The target is a DUF3227 domain-containing protein from Archaea.

Target sequence: MSSSVSTMPQDDFRTSWKTNRTSSKLAQEKTFSSMLQLSIGEGVKAALGQAILGVLNGQGMFNEATDPKEFHRKLQSVFGSGAGVLEKVIVKDLFRKLNIPYNSQERFDYGEALERAKEACAMEARKK

Starting minibinder: SRRRRERRQRRRLRRYFRRLASLVAREAEGIPDGDIDDFIDDLEDFIDDIEDDLDENGDDMPDEIRRSRRAILGFLRDQLRLMERRRRLR

The predicted pose of the binder on its target:
Amino acid sequence: MSSSVSTMPQDDFRTSWKTNRTSSKLAQEKTFSSMLQLSIGEGVKAALGQAILGVLNGQGMFNEATDPKEFHRKLQSVFGSGAGVLEKVIVKDLFRKLNIPYNSQERFDYGEALERAKEACAMEARKK
Amino acid sequence: SRRRRERRQRRRLRRYFRRLASLVAREAEGIPDGDIDDFIDDLEDFIDDIEDDLDENGDDMPDEIRRSRRAILGFLRDQLRLMERRRRLR
Repeated sequence: MSSSVSTMPQDDFRTSWKTNRTSSKLAQEKTFSSMLQLSIGEGVKAALGQAILGVLNGQGMFNEATDPKEFHRKLQSVFGSGAGVLEKVIVKDLFRKLNIPYNSQERFDYGEALERAKEACAMEARKK
Repeated sequence: SRRRRERRQRRRLRRYFRRLASLVAREAEGIPDGDIDDFIDDLEDFIDDIEDDLDENGDDMPDEIRRSRRAILGFLRDQLRLMERRRRLR
């Protein structure tokens, strides 16, 4: 979809309605990212304690955590098969915050869990 | 060389984290009363391994690696105290 600037000089154009839709999506993503960071902190602290959480934060382990493939790759490089343990602890806390039932009997997939959480954040943002 | 030593120290730190994740997984599943002594032995062995590593190699470690090992050690000592209390109450 081309922008609504096609007939105006680029310097003078204001596409505020398009910018507002983009800003709302960015705000929803920012809310999800903030909740995810809280759940990483609480989950990792519960599983490994504050000192280890501090070490991992200092190493940038949880930077860009909303990218599930990169997050898994970083966790796996450090924890090996234990990456899934931490991912589950994080998702369990995140689902609790978002009132999503956590079903331990389902096959766990971190990326799918994050998409469910992101969708839940988007639904909450649309409520008045 | 220094670079080679640092790579070995980082590999060992990653092995400690993997071992740590395994212990956390076992604890999360619940440790039966009959397994408490074995779990305590595993904690003590891990603590001893890290203490020996710090004694033998600590002066040659980058500060960040040394602090990471000490953070793991502190966590393991806390878990040992909790498990020893649980054993006494068994």

All structures and effects on binding here are computed predictions, presumably reasonable guesses, and none was measured.

## Step 1: R14E/R18G/I72L

Honestly, the R14E/R18G/I72L mutant looked like a big loss in predicted binding, with no reliable placement on the target. Binder R18, in helix 1, had hydrogen-bonded to the backbone of target S77 and rested against F79 and G80, while binder R14 and I72 made only glancing contacts. Glycine removes that side chain and tends to loosen helices, so R18G was a plausible culprit, though it was not isolated.

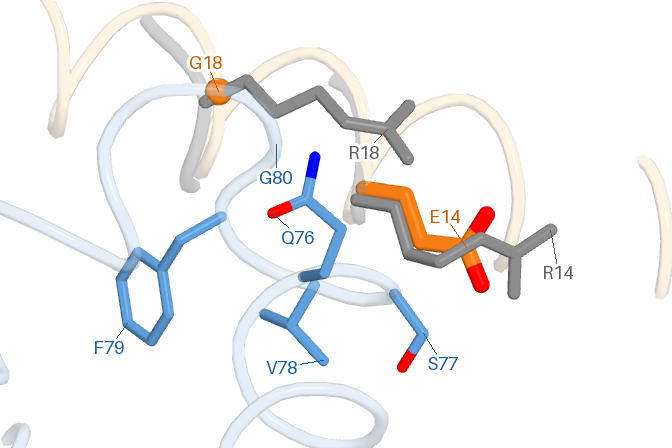
R18G and R14E near target Q76, S77, V78, F79 and G80, with old side chains gray, new ones orange and target residues blue. Only one of the repeated predictions is pictured each time, with dashes for its possible hydrogen bonds; the text goes by what most predictions agree on, which may be fewer bonds.

## Step 2: F17I/S68V

With F17I/S68V, predicted binding suffered badly. Binder F17 had sat against a hydrophobic patch of target L56, V78 and F79, whereas S68 in helix 3 only grazed target V55 and Q59. No convincing complex emerged, perhaps because the shorter, β-branched isoleucine could not cover the patch as a ring did.

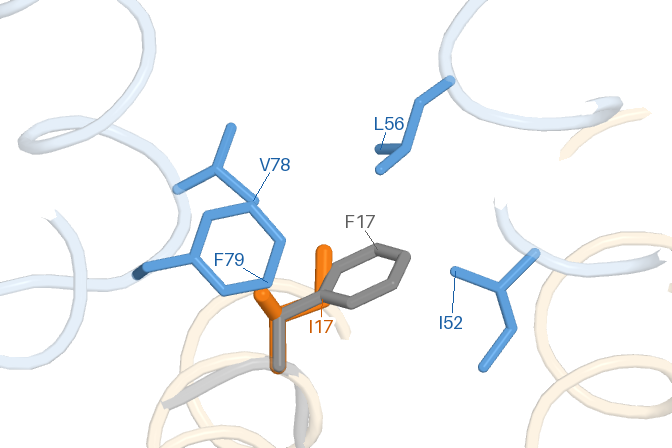
F17I, overlaid on the parent's pose, with target I52, L56, V78 and F79.

## Step 3: L20V/S68A

L20V/S68A left an about equally good binder in the prediction, and the parent sequence stayed. Valine only brushed target L48, where leucine had packed, and alanine kept a light touch on target V55 while losing Q59. Neither original contact seemed to contribute much.

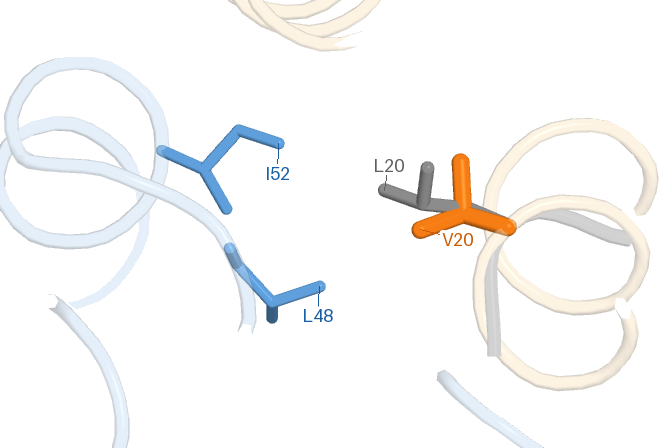
L20V beside target L48 and I52.

## Step 4: F17A/A25G

The F17A/A25G mutant looked like a major setback, with no dependable predicted binding mode. Alanine removed the ring that had covered target L56, V78 and F79. Binder A25 had scarcely reached target V85, but glycine there may have added to the damage by weakening helix 1.

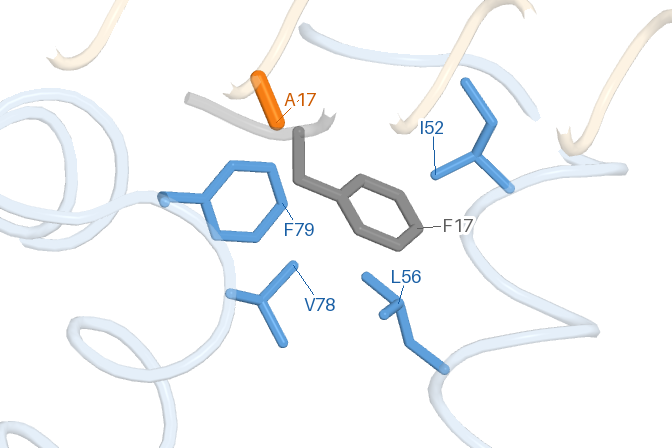
F17A with target I52, L56, V78 and F79.

## Step 5: R18I/R67Y/I72S

As for R18I/R67Y/I72S, modelled binding fell sharply and the pose became uncertain. Isoleucine's side chain cannot hydrogen-bond to the backbone of target S77, and serine put a polar group near target I52. Either could have mattered, while binder R67 had no lasting contact to lose.

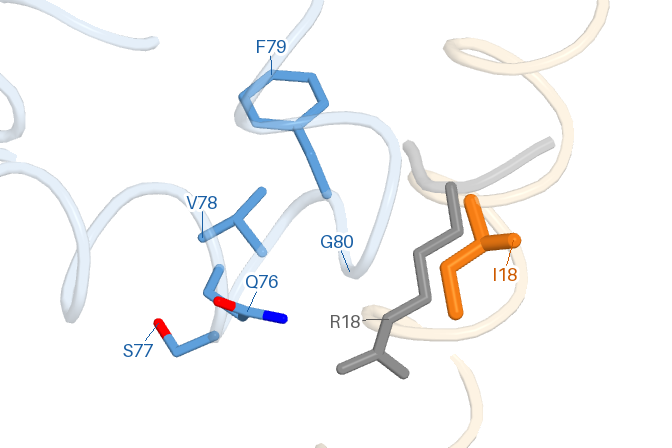
R18I, overlaid on the parent's pose, with target Q76 through G80.

## Step 6: R14Q/A28F

R14Q/A28F made a much stronger predicted binder and became the parent sequence. Binder A28 had made no consistent contact, but phenylalanine reached target V85, K88 and V89. Binder Q14 skimmed target S77 and V78 just as arginine had. The contacts pointed to the new ring, which suits two valines and the aliphatic stem of a lysine, although the edits were not tested separately.

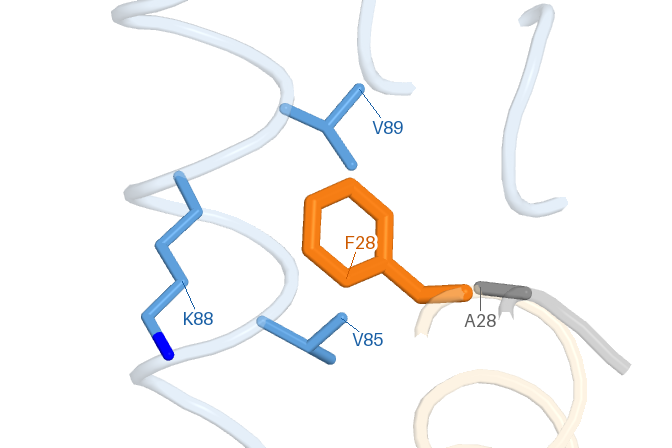
A28F with target V85, K88 and V89.

## Step 7: A21W/F75Q

Frankly, A21W/F75Q looked far worse in the prediction, which gave no trustworthy pose. Binder A21 had fitted closely against target F79 and G82, where a rigid indole may have been too bulky. Glutamine also replaced the helix 3 ring that had covered target A47, L48 and I52, a nonpolar surface with little to offer an amide.

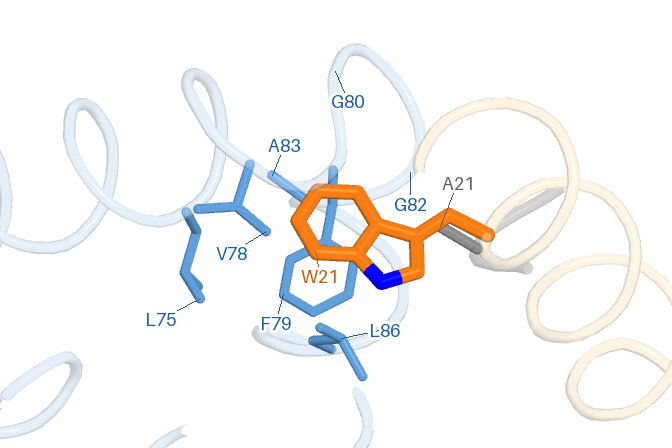
A21W, overlaid on the parent's pose, with target residues including V78, F79, G82 and L86.

## Step 8: F17G/L20F

On F17G/L20F, expected binding dropped steeply, with no settled interface. Glycine stripped away the side chain facing target L56, V78 and F79 and probably destabilized the helix. A new ring at binder position 20, next to target L48, evidently could not compensate.

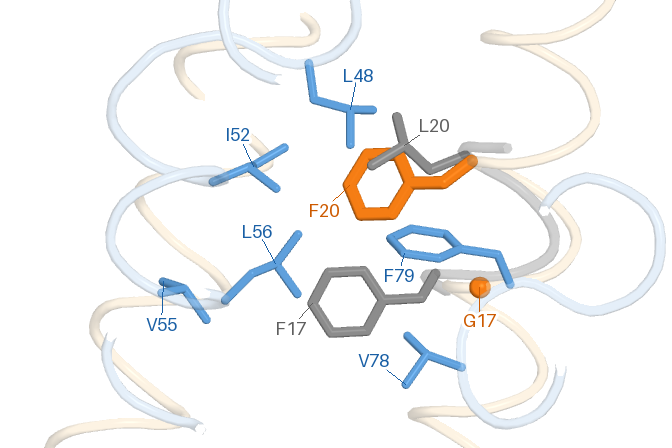
F17G and L20F, overlaid on the parent's pose, with target L48, I52, V55, L56, V78 and F79.

## Step 9: R18I/F28L/A71L

R18I/F28L/A71L left a far weaker predicted binder that could not be placed reliably. It gave up both the arginine bonded to target S77 and the ring on target V85, K88 and V89. Leucine may also have crowded the spot where binder A71 met target A51 and I52.

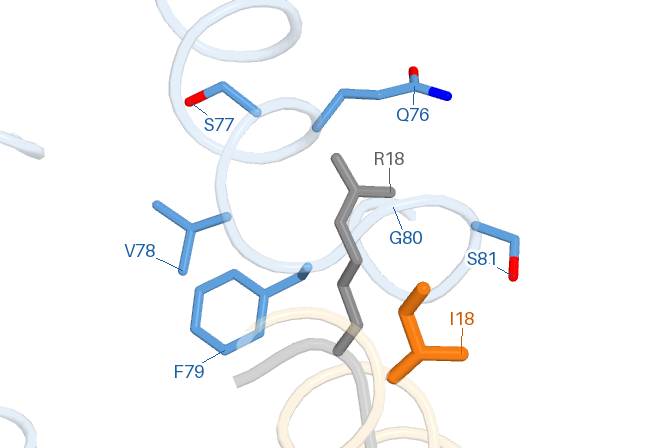
R18I with target Q76 through S81.

## Step 10: A21P/F28L

The A21P/F28L mutant looked like a long way backward, with no credible modelled complex. Proline lacks the backbone NH a helix needs and probably distorted helix 1 opposite target F79 and G82. Leucine kept binder position 28 hydrophobic but offered target V85, K88 and V89 less surface.

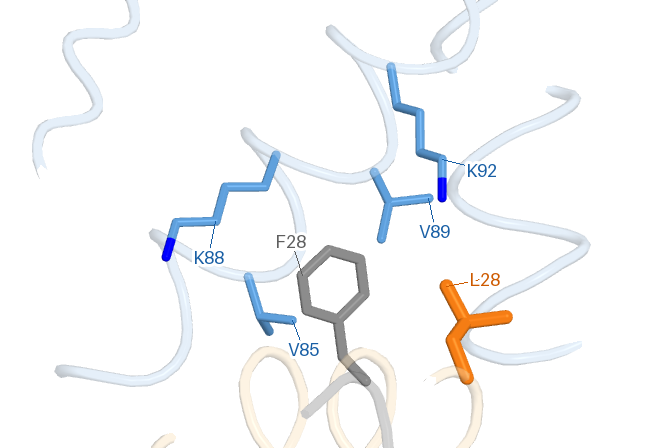
F28L, overlaid on the parent's pose, with target V85, K88, V89 and K92.

## Step 11: R18K/L20Q/V24I

With R18K/L20Q/V24I, computed binding suffered heavily. Lysine keeps arginine's charge but not its hydrogen-bonding geometry, glutamine put an amide beside target L48, and isoleucine added bulk against target V85. No clear pose emerged, and the old contacts did not explain so large a loss from fairly mild edits.

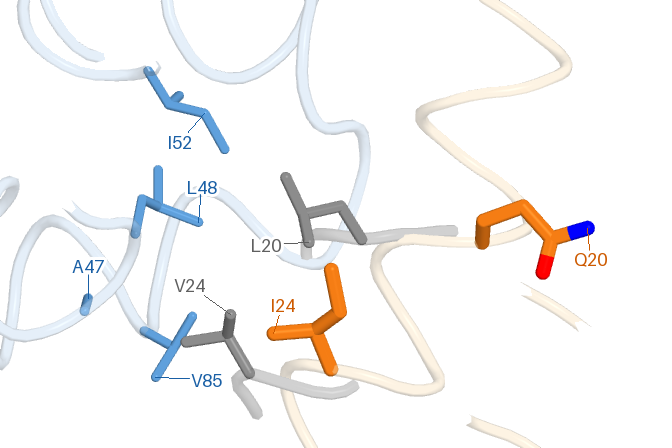
V24I and L20Q, overlaid on the parent's pose, with target A47, L48, I52 and V85.

## Step 12: R18M/E29L/I72V

R18M/E29L/I72V gave a much weaker binder in the prediction, with its position unresolved. Methionine can mimic arginine's greasy stem but cannot donate its hydrogen bond to target S77. Binder E29 and I72 had only brushed target K88 and I52, respectively, although losing an acid near that lysine may have cost something too.

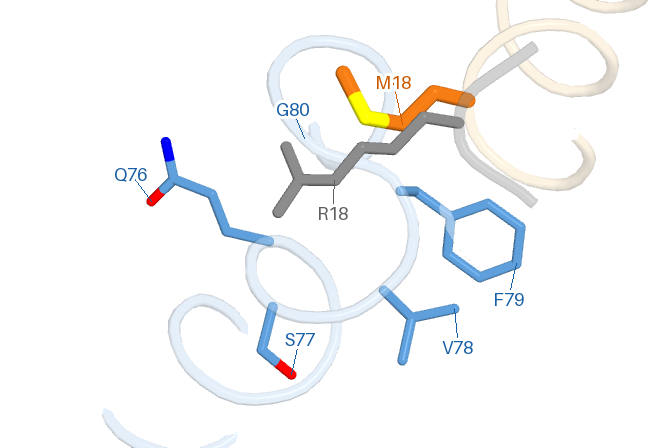
R18M with target Q76 through G80.

## Step 13: R18L/A21L/I72W

Honestly, R18L/A21L/I72W looked like a severe loss of predicted binding, without a well-defined complex. The hydrogen-bond donor for target S77 was gone, a branched side chain faced target F79 and G82, and a large indole stood near target I52. Crowding may have outweighed any added hydrophobic contact.

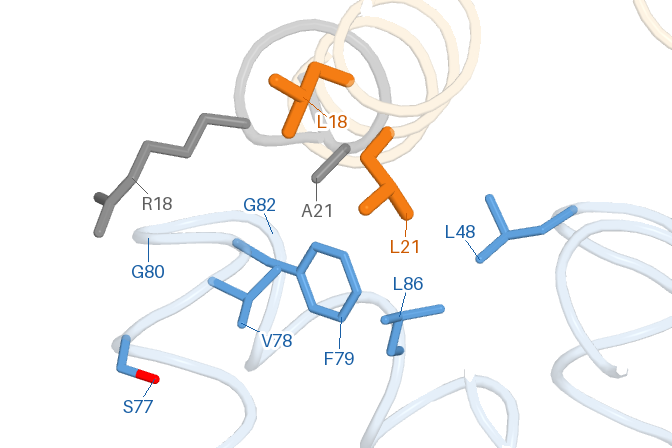
A21L and R18L with target L48, S77 through G80, G82 and L86.

## Step 14: F17Y/R18N

For F17Y/R18N, predicted binding suffered, though the binder still docked. Tyrosine held on to target V78 and F79 but lost L56. The short asparagine made no hydrogen bond to target S77 and only grazed V78, F79 and G80. New contacts from binder V24 to target A47 and binder F28 to target K92 apparently did not make up the difference.

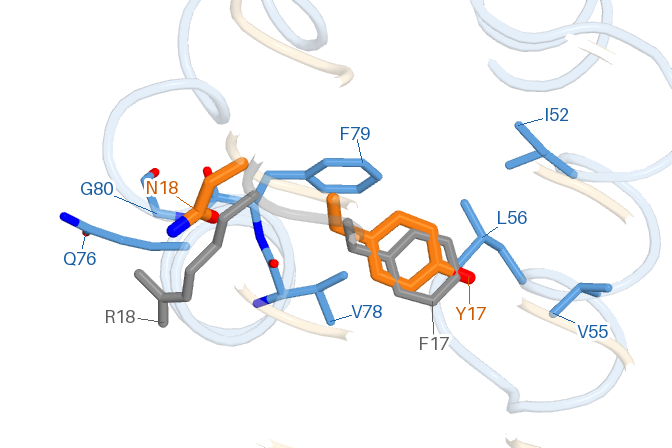
F17Y and N18 of the R18N edit, with target residues including L56, V78, F79 and G80.

## Step 15: F17Y/A21M/A25Y

F17Y/A21M/A25Y left a stronger predicted binder and became the parent sequence. Methionine kept alanine's contacts with target F79 and G82 and added L48, V85 and L86. Its flexible, unbranched chain may have fitted where tryptophan and leucine could not, though none of these was tested alone.

Binder Y17 lay on target V78 and F79 as in step 14, hinting that R18N had been the problem there, and Y25 took over alanine's contact with target V85. Elsewhere, binder E64 packed against target Q59 and binder S68 hydrogen-bonded to it. Binder F28 traded target K88 for A47, and binder V24 lost target V85.

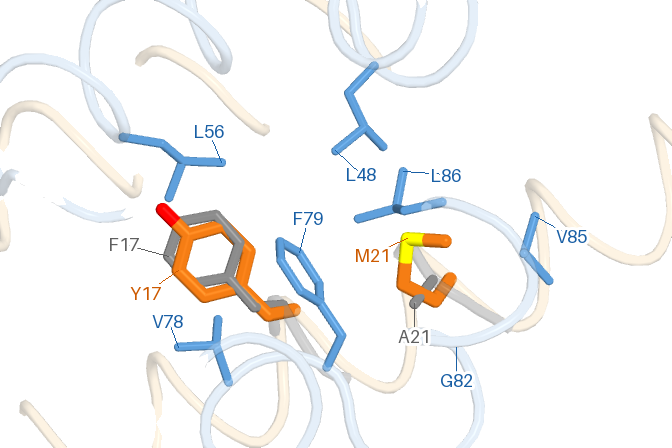
F17Y and A21M with target L48, L56, V78, F79, G82, V85 and L86.

## Step 16: M21A/F28A

The M21A/F28A mutant looked much poorer in modelled binding. Binder position 21 kept only target G82, losing L48, F79, V85 and L86, while position 28 let go of target A47, V85 and V89. Restoring both starting alanines suggested that the larger pair mattered greatly, without separating their shares.

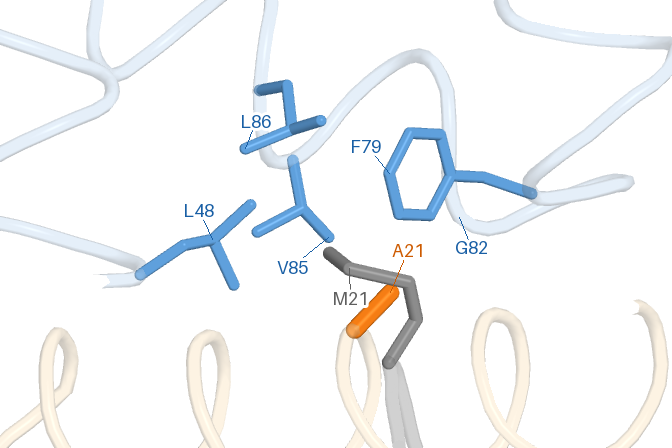
M21A with target L48, F79, G82, V85 and L86.

## Step 17: L20R/R69S

With L20R/R69S, predicted binding improved, and both edits were kept. Arginine preserved leucine's contact with target L48, packed against A47 and hydrogen-bonded to the A47 backbone. A long stem with a donor at its tip probably suited this spot better than the shorter valine or glutamine. Binder position 69 had no stable contact before or after, though an indirect effect remained possible.

Meanwhile, binder Y17 gained target I52, and binder V24 gained target A47 and V85. Binder M21 lost target V85 and L86, and binder F28 lost target A47.

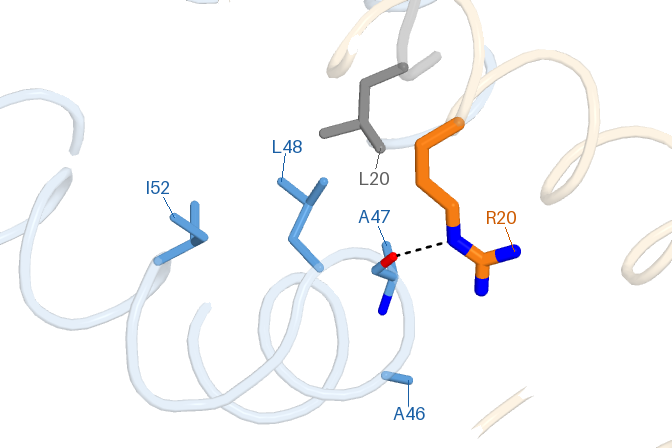
L20R with target A46, A47, L48 and I52.

## The resulting design

The best design came from step 17. It carried R14Q/F17Y/L20R/A21M/A25Y/A28F/R69S and was predicted to bind far better than the start.

Final sequence: SRRRRERRQRRRLQRYYRRRMSLVYREFEGIPDGDIDDFIDDLEDFIDDIEDDLDENGDDMPDEIRRSSRAILGFLRDQLRLMERRRRLR

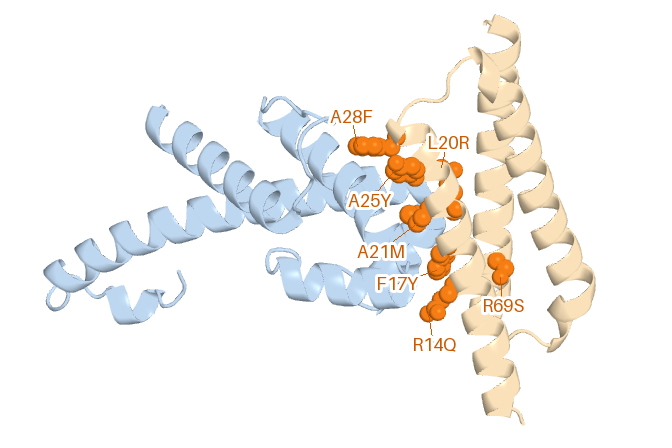
The whole final complex, with the target pale blue, the binder pale orange and side chains that differ from the start as orange spheres.

For this target, the predictions favored a broad hydrophobic face on binder helix 1. That meant an aromatic at 17 for target I52, V78 and F79, a flexible methionine at 21 for target L48, F79 and G82, and phenylalanine at 28 for target K88, V89, K92 and Y102. Binder V24 and Y25 covered target V85.

Beside that face, they favored arginines at 18 and 20, which in the final model hydrogen-bonded to the backbones of target V78 and A47. On helix 3, binder A71 and I72 met target I52, binder F75 covered target A47, L48 and G49, and binder E64 hydrogen-bonded to target Q59.

The predictions argued against replacing R18, losing the rings at 17, 28 or 75, putting tryptophan or leucine at 21, and introducing glycine or proline into helix 1. Since every step combined edits, each of these preferences is an inference, best supported where it recurred, as at binder positions 17, 18 and 28.